# Refining an antibody against ferrous iron transport protein A

A lysine on a strand of ferrous iron transport protein A, from Proteocatella, lay at the centre of this binding site, touched by both chains of the starting antibody Fv. Neighbouring strands, loops and part of a helix completed the surface.

Target sequence: MPLSMAATNNEVTVMDFRGNSSVTRRLNELGLVKGTRIKVIQGSRNGSMLIKVLNSKLVINLSTAHGVIVA

Starting design: VH: EVKLDETGGGLVQPGRPMKLSCVASGFTFNPIFYNWVRQSPEKGLEWVAQILGSDFRPETYYSDSVKGRFTISRDDSKSSVYLQMNNLRAEDMGIYYCTSINEESVYWGQGTLVTVSA VL: DVVMTQTPLSLPVSLGDQASISCRSSQSLNPYNFFAAPHWYLQKPGQSPKLLIYKVSNRFSGVPDRFSGSGSGTDFTLKISRVEAEDLGVYFCSQMNADSETFGGGTKLEIK

Structure prediction before any mutation:
């Protein structure tokens, strides 16, 4: 499922990416690589998500998060 | 212009409470979170507490040195962040800064002095 | 917690000198994520700290180009190519891993 649809307080694993290679490379630089576990903290009122990746906060907008496939 | 104004510091006896306030203004985008950070000659800069910004539910985090004694909170209608400090100790003495954190920006207030003396 | 170790603690210089300040982290840092990368602050006398360099090497708005940052992994450096009187004060490195923030011990840049 898309990361944008993951429930709060759940841990999910990055499985794949929908975006082009440039977007995927940027996400990989932020620590979002296949097999990485993510904790979904919460969505924001402004269309972003707060997540934890490798024990660090990351703010990601929902359109970008929609391109990250998780399980 | 982003502005953070801390108030509420002063002289307090050990074991007593004190409440700090931080009034925030001038943001183009709401901060992701706020921190309280204190500064003393012995320990330098030391993070105290964090609260998520107004775009999120107000989840809070504390350093081990203050956990159970301090409470960070916010009032979005007043653009304010608070630090309730209970059971103050000599090691809590210092200048307390409110900071606001966004992607690629961090702003600091001017600080408010907390003196803990018997 | 991630420990940030700064050296030197005191850096006496003459105006116009090059200055170099080191910061070492106890864990590898991610320079692409603001909430995992090292940052540098300057605290001028009588003032609060102000952001100087973020994510290793990016100058914050209004910061002169004589300031530069570099590094990777656990080793990070702040350089001032030609020290001016307005550069005097205490420099701190920091990082925001997990739910906390940790700072280096500071480096006081002062005139010989």
């Amino acid at each position: 499922m898309p990361l944008s649809m993951a429930a709060t307080n759940n841990e999910v694993t990055v499985m794949d990416f929908r975006g082009n290679s440039s977007v995927t490379r940027r996400l990989n630089e932020l620590g979002l690589v296949k097999g990485t576990r993510i904790k979904v903290i919460q969505g924001s009122r402004n269309g972003s998500m707060l997540i934890k990746v490798l024990n660090s906060k990351l703010v990601i907008n929902l359109s970008t998060a929609h391109g990250v496939i998780v399980a | 212009e982003v502005k953070l104004d801390e108030t509420g510091g002063g002289l307090v006896q050990p074991g007593r409470p004190m409440k700090l306030s931080c009034v925030a203004s001038g943001f183009t985008f709401n901060p992701i979170f706020y921190n309280w950070v204190r500064q003393s000659p012995e320990k330098g800069l030391e993070w105290v507490a964090q609260i998520l910004g107004s775009d999120f539910r107000p989840e809070t985090y504390y350093s081990d040195s203050v956990k159970g004694r301090f409470t960070i909170s916010r009032d979005d209608s007043k653009s304010s962040v608070y630090l309730q400090m209970n059971n103050l100790r000599a090691e809590d003495m210092g200048i307390y800064y409110c900071t606001s954190i966004n992607e690629e920006s961090v702003y600091w207030g001017q600080g408010t002095l907390v003196t803990v003396s018997a | 917690d991630v420990v940030m170790t700064q050296t030197p603690l005191s850096l006496p210089v003459s105006l116009g000198d090059q200055a170099s300040i080191s910061c070492r982290s106890s864990q590898s840092l991610n320079p692409y994520n603001f909430f995992a990368a090292p940052h540098w602050y300057l605290q001028k006398p009588g003032q609060s700290p102000k952001l100087l360099i973020y994510k290793v090497s990016n100058r914050f708005s209004g910061v002169p180009d004589r300031f530069s940052g570099s590094g990777s992994g656990t080793d990070f450096t702040l350089k001032i190519s030609r020290v001016e009187a307005e550069d005097l004060g205490v420099y701190f490195c920091s990082q925001m891993n997990a739910d906390s923030e940790t700072f280096g011990g500071g480096t006081k840049l002062e005139i010989k």

All structures and outcomes here were computed, and none was measured in a laboratory. Residues are numbered sequentially along each chain, not by an antibody convention, and antibody residues are marked heavy or light.

## Variant 1

Light asparagine 33, which hydrogen-bonded from CDR-L1 to the backbone of target Lys57, was changed to histidine. The variant ranked worse than the start. No reliable complex emerged, perhaps because the ring was too bulky to sit so near the target backbone.

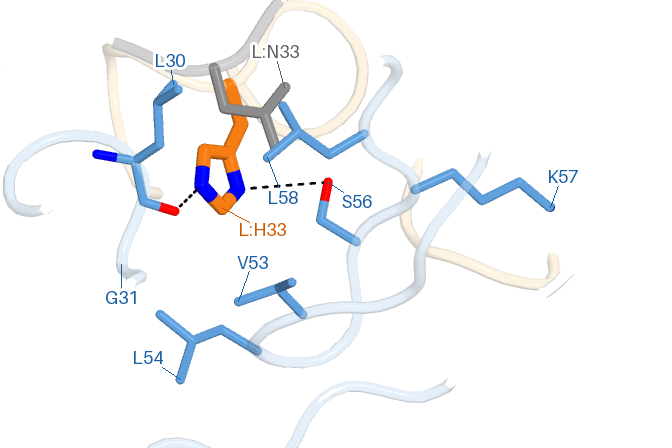
Light asparagine 33 (gray) to histidine (orange), with target residues including Leu30 and Lys57 (blue). These views use one predicted model apiece and draw its polar contacts as dashes; the discussion ignores those that don't recur across predictions.

## Variant 2

In CDR-H2, heavy aspartate 55 was changed to tryptophan. The aspartate had hydrogen-bonded to target Asn46 and, backbone to backbone, to target Arg45. The variant scored about level with the start and was not kept. Tryptophan retained the backbone bond and rested against Asn46, suggesting that the hydrogen bond to Asn46 was replaceable.

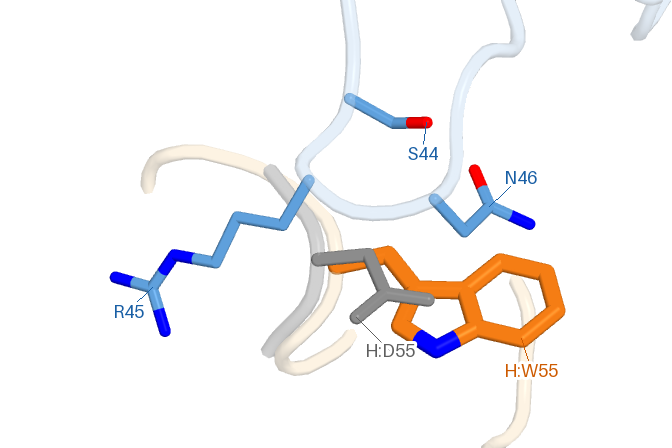
Heavy aspartate 55 to tryptophan, beside target Ser44, Arg45 and Asn46.

## Variant 3

Light asparagine 33, the partner of the target Lys57 backbone, was changed to lysine. This was predicted to diminish binding greatly, and the antibody could not be placed with confidence. A long, positive side chain probably fitted poorly beside the target's own lysine.

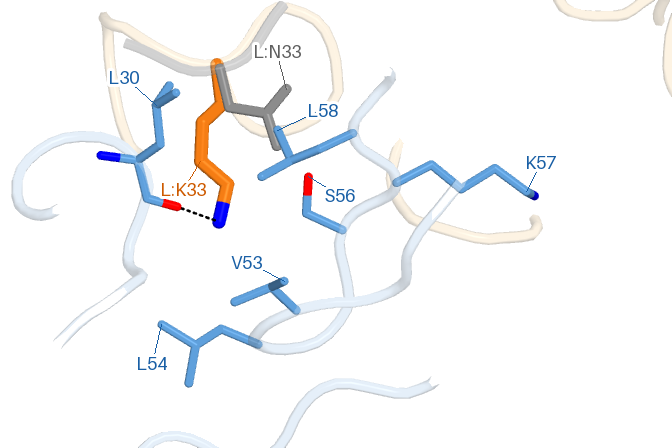
Light asparagine 33 to lysine, near target Leu30, Lys57 and Leu58.

## Variant 4

Three changes came together: heavy phenylalanine 33 to leucine, heavy phenylalanine 56 to tryptophan and light tyrosine 32 to proline. On the target, the first ring had touched Lys57, the second Gln42, Ser44 and Leu50, and the third Glu29. The variant scored below the start. Its binding geometry was uncertain, and no single change could be blamed.

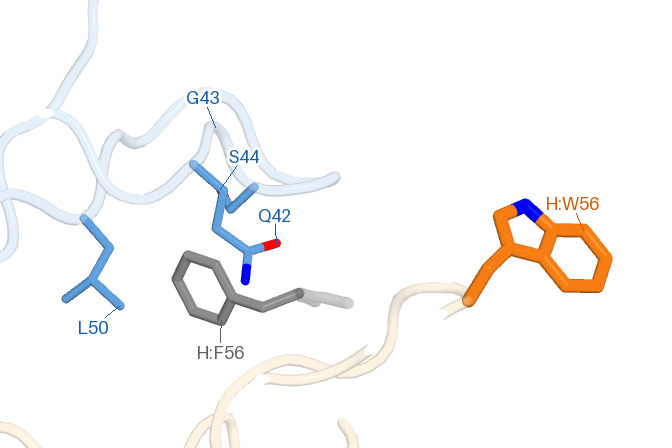
Heavy phenylalanine 56 to tryptophan, overlaid on the earlier pose near target Gln42, Ser44 and Leu50.

## Variant 5

Heavy phenylalanine 33, which lay against target Lys57, was changed to aspartate, and light asparagine 30, which bonded to the backbone of target Glu29, to proline. The result was expected to be a much weaker binder than the start, with no dependable pose. Proline cannot donate a hydrogen bond and aspartate is costly to bury, so either might have been responsible.

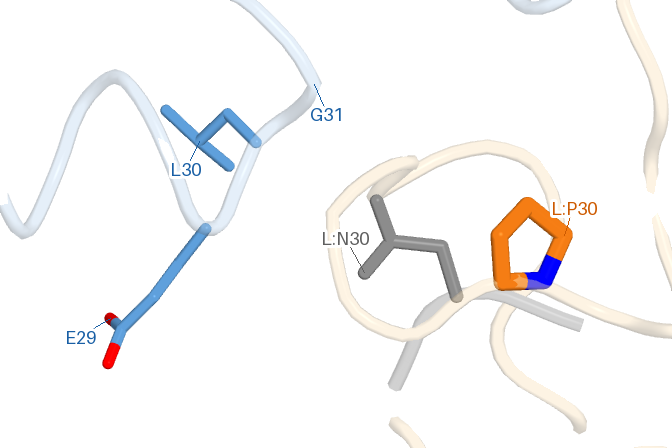
Light asparagine 30 to proline, overlaid on the earlier pose near target Glu29, Leu30 and Gly31.

## Variant 6

Heavy phenylalanine 33, the CDR-H1 contact with target Lys57, was changed to methionine. The variant ranked better and became the best design so far. Methionine only grazed Lys57, but heavy Tyr61 now packed against that lysine. A flexible, nonpolar side chain may have let its neighbours settle more closely.

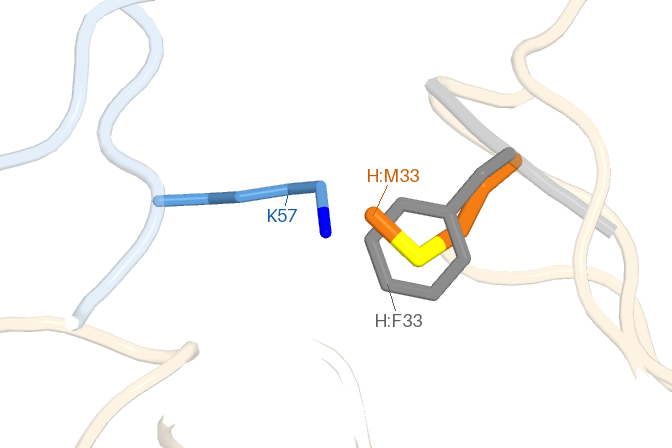
Heavy phenylalanine 33 to methionine, beside target Lys57.

## Variant 7

With heavy Met33 carried forward, heavy aspartate 55 was changed to methionine and heavy phenylalanine 56 to tyrosine. The aspartate had bonded to target Arg45 and Asn46, while the ring had covered target Gln42, Gly43, Ser44 and Leu50. The pair was predicted to diminish binding.

Neither new residue held a steady contact, and the antibody shifted. Heavy Leu52 moved from target Leu50 to Ile41 and Lys57, and heavy Ile32 left target Val59. The original pair had probably helped anchor CDR-H2.

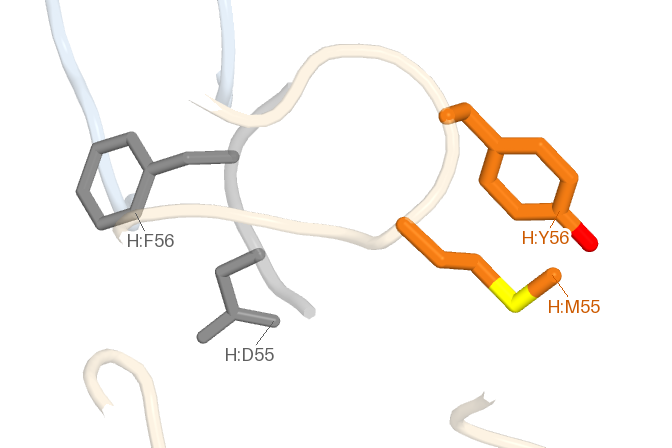
Heavy aspartate 55 to methionine and phenylalanine 56 to tyrosine, with the old antibody overlaid on the new pose and no target residue close enough to draw.

## Variant 8

Heavy phenylalanine 56 alone was changed to glutamine, replacing the ring over target Gln42 to Ser44 and Leu50. The variant scored below the best design so far. Glutamine found no lasting partner, the pose moved, and heavy Ser54 and Asp55 lost their bonds to target Arg45 and Asn46. The ring's broad, nonpolar face apparently held the loop where those bonds could form.

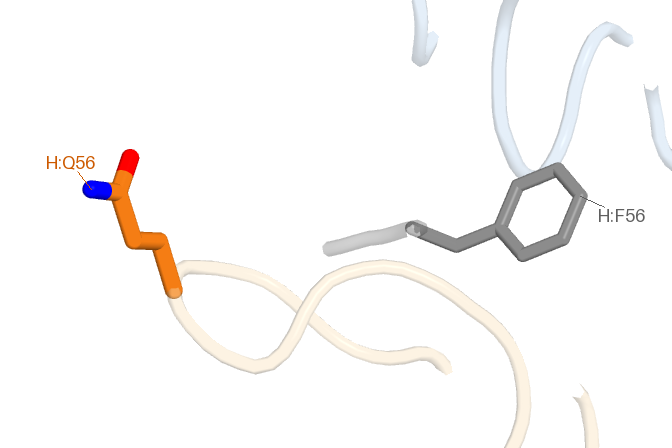
Heavy phenylalanine 56 to glutamine, with the old antibody overlaid on the new pose and no target residue within drawing range.

## Variant 9

This variant changed heavy isoleucine 32 to phenylalanine, heavy arginine 57 to lysine and light asparagine 97 to glycine. The old residues had contacted target Val59, Gln42 and Ser56, respectively. It ranked far worse and gave no trustworthy complex. Crowding at Val59 or a loosened CDR-L3 was plausible, but the effects could not be separated.

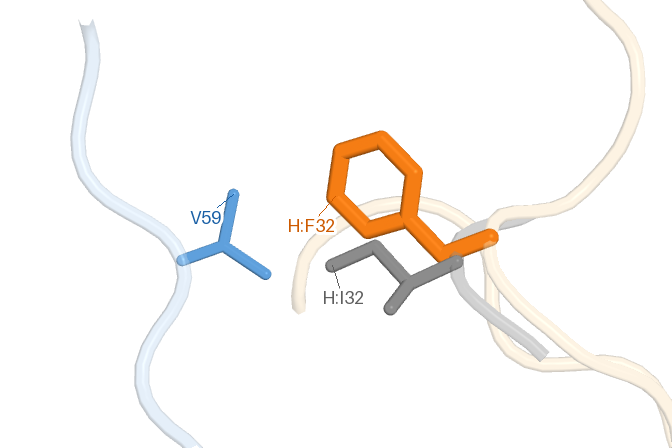
Heavy isoleucine 32 to phenylalanine, overlaid on the earlier pose beside target Val59.

## Variant 10

Light asparagine 97, hydrogen-bonded from CDR-L3 to target Ser56, was changed to aspartate. Predicted binding was essentially unchanged, and the change was set aside. Aspartate lost the bond and merely brushed target Asn55, so that bond probably contributed little.

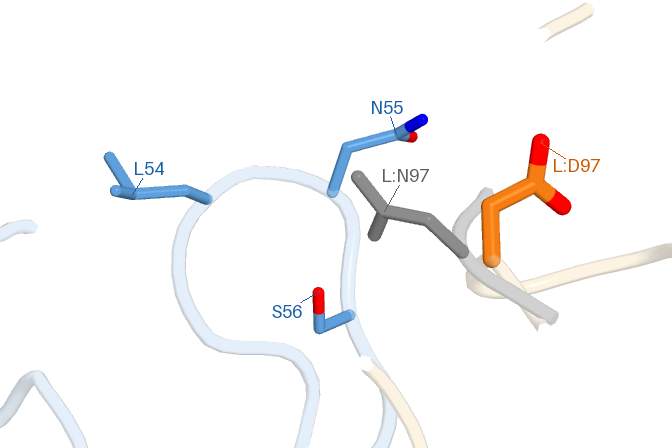
Light asparagine 97 to aspartate, near target Leu54, Asn55 and Ser56.

## Variant 11

The changes were heavy aspartate 55 to asparagine, light alanine 36 to serine and light alanine 98 to phenylalanine. On the target, the first had bonded to Arg45 and Asn46, the second had grazed Ser56, and the third had shared a backbone hydrogen bond with Asn55. The variant was expected to be a stronger binder, and all three changes were carried forward.

Light Phe98 kept its backbone bond, made another to target Lys57, and packed against target Ile41, Lys52, Asn55, Ser56 and Lys57. Heavy Asn55 retained the backbone bond and still touched target Asn46, while light Ser36 remained peripheral. Heavy Ser54 lost its bond to target Arg45, and light Asp99 its salt bridge to target Lys52. Aromatic rings pack well against isoleucine and the hydrocarbon stems of lysines, which may explain the gain, although no change was tested alone.

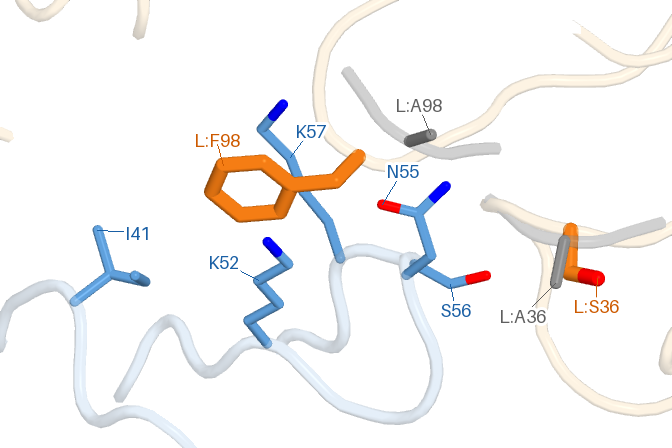
Light alanine 98 to phenylalanine and alanine 36 to serine, with target Ile41, Lys52, Asn55, Ser56 and Lys57.

## Variant 12

Heavy glutamine 50, which hydrogen-bonded to target Lys57, was changed to serine, and heavy serine 54, in faint contact with target Arg45, to aspartate. The variant scored far below the best design so far. Its placement was unresolved. Serine may have been too short to reach Lys57, though the aspartate could also have disturbed the loop.

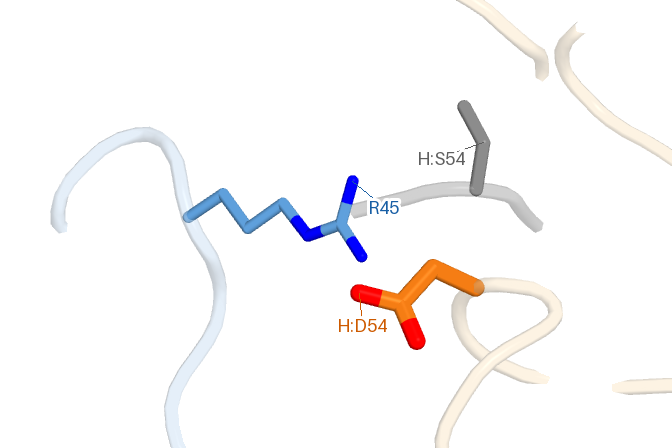
Heavy serine 54 to aspartate, overlaid on the earlier pose beside target Arg45.

## Variant 13

Heavy arginine 57 was changed to histidine and light asparagine 33 to phenylalanine. They had engaged target Gln42 and the target Lys57 backbone, respectively. A much weaker binder was expected, and no convincing pose was found. Crowding at light position 33 would agree with the earlier histidine and lysine variants, but the heavy change might have contributed.

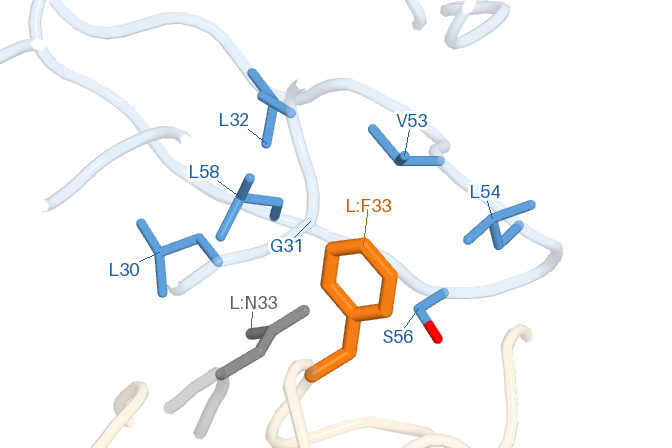
Light asparagine 33 to phenylalanine, near target Leu30, Val53, Leu54 and Leu58.

## Variant 14

Light methionine 96, a CDR-L3 residue without a stable target contact, was changed to phenylalanine. The variant ranked about the same and was not kept. The ring did not engage the target either, which probably explained the lack of effect.

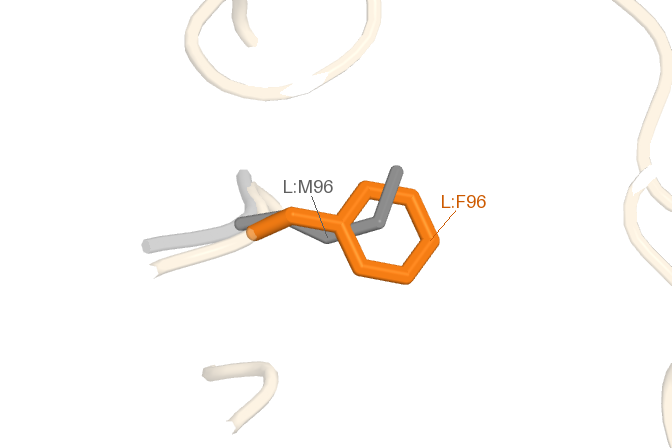
Light methionine 96 to phenylalanine, with no target residue near enough to show.

## Variant 15

Heavy arginine 57 was changed to glutamate, together with light methionine 96 to phenylalanine. The arginine had rested on target Gln42 and bonded to it through the backbone, while the methionine had no regular partner on the target. The pair was predicted to boost binding, and both changes were kept.

Glutamate preserved the Gln42 contacts and added a salt bridge to target Arg45. Heavy Ser54 and Phe56 gained backbone hydrogen bonds to Arg45, although the like charge of heavy Arg74 also came close. Light Phe96 still stood apart from the target and had been neutral alone, so the charge reversal was the likely cause.

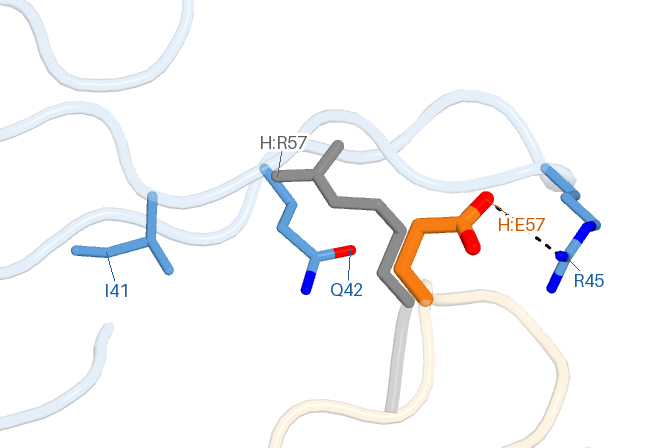
Heavy arginine 57 to glutamate, with target Ile41, Gln42 and Arg45.

## Variant 16

Heavy leucine 52, which lay against target Leu50, was changed to serine, and light asparagine 33, bonded to the target Lys57 backbone, to threonine. The variant ranked far worse than the best design so far and lacked a reliable pose. Losing the hydrophobic contact between leucines was a plausible cause, though it was not isolated.

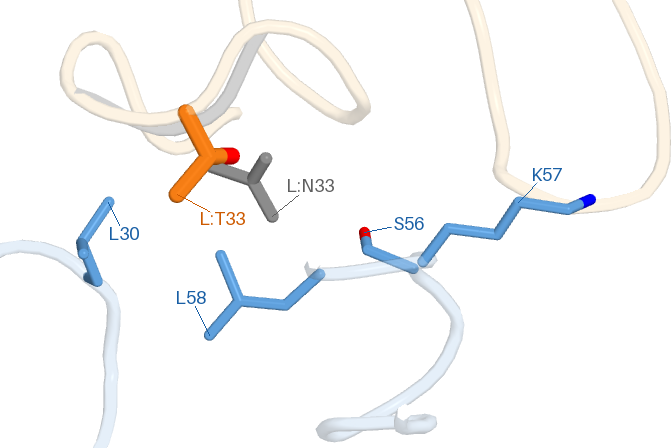
Light asparagine 33 to threonine, overlaid on the earlier pose near target Leu30 and Lys57.

## Variant 17

Light asparagine 33, still bonded to the target Lys57 backbone, was changed to valine. The variant scored about even with the best design so far, which stayed in place. Valine gave up the hydrogen bond and leaned on target Leu30, suggesting that compact nonpolar packing could compensate.

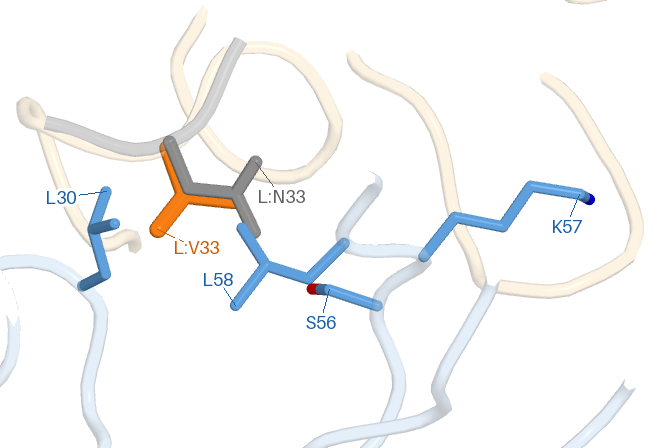
Light asparagine 33 to valine, near target Leu30, Lys57 and Leu58.

## Variant 18

Light asparagine 97 was changed to threonine and light aspartate 99 to glycine. By now they only skimmed target Asn55 and Lys57, respectively. The changes were predicted to diminish binding sharply.

Neither replacement held a contact. Light Phe98 reached target Leu50 and Val59, and heavy Glu59 bonded to target Gln42, but heavy Met33 and Gln50 lost target Lys57, and heavy Leu52 lost target Leu50. A more flexible CDR-L3, or the loss of negative charge near the target's lysines, may have unsettled the wider interface.

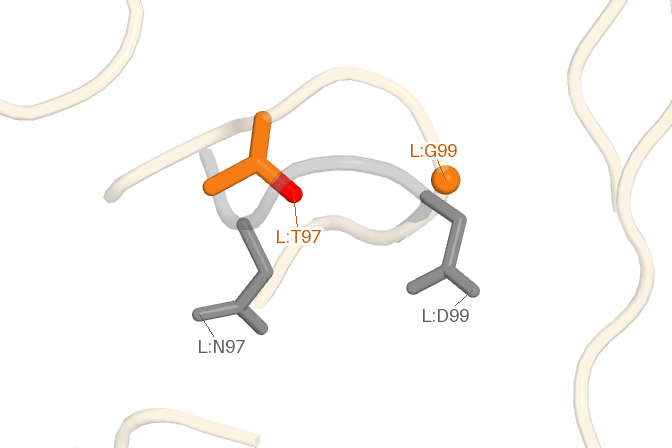
Light asparagine 97 to threonine and aspartate 99 to glycine, with the old antibody overlaid on the new pose and no target residue close enough to draw.

## The final design

Variant 15 was the best overall and ranked far better than the start, with a confidently predicted interface. It carried heavy Met33, Asn55 and Glu57, and light Ser36, Phe96 and Phe98.

Final sequence: VH: EVKLDETGGGLVQPGRPMKLSCVASGFTFNPIMYNWVRQSPEKGLEWVAQILGSNFEPETYYSDSVKGRFTISRDDSKSSVYLQMNNLRAEDMGIYYCTSINEESVYWGQGTLVTVSA VL: DVVMTQTPLSLPVSLGDQASISCRSSQSLNPYNFFSAPHWYLQKPGQSPKLLIYKVSNRFSGVPDRFSGSGSGTDFTLKISRVEAEDLGVYFCSQFNFDSETFGGGTKLEIK

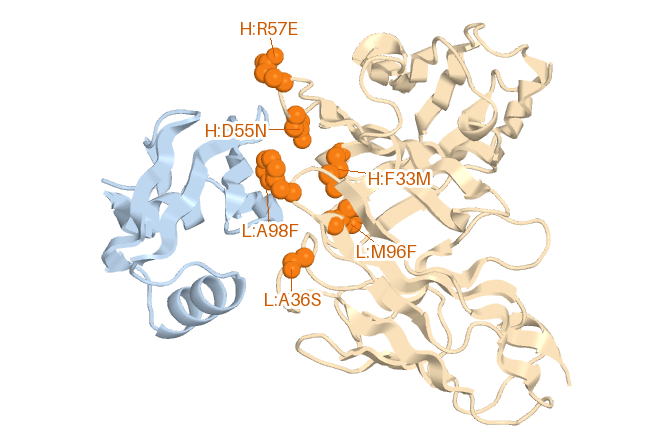
The final complex, with the target pale blue, the antibody pale orange and side chains that differ from the start as orange spheres.

## What the target wants from a binder

Around target Lys57, the predictions favored nonpolar packing combined with hydrogen bonds. Flexible heavy Met33 and aromatic light Phe35 and Phe98 supplied the packing, and heavy Gln50 and light Asn33 supplied polar partners. Along target Gln42 to Leu50, they favored hydrophobic heavy Leu52 and Phe56, backbone bonds from CDR-H2, and an acidic heavy residue 57 facing target Arg45. Heavy position 55 and light positions 96 and 97 tolerated some variation.

The predictions disfavored large side chains at light position 33, where compact asparagine or valine served, and polar glutamine in place of heavy Phe56. Combined changes also argued, less directly, against shortening heavy Gln50 or Leu52 and against replacing light Asp99 with glycine.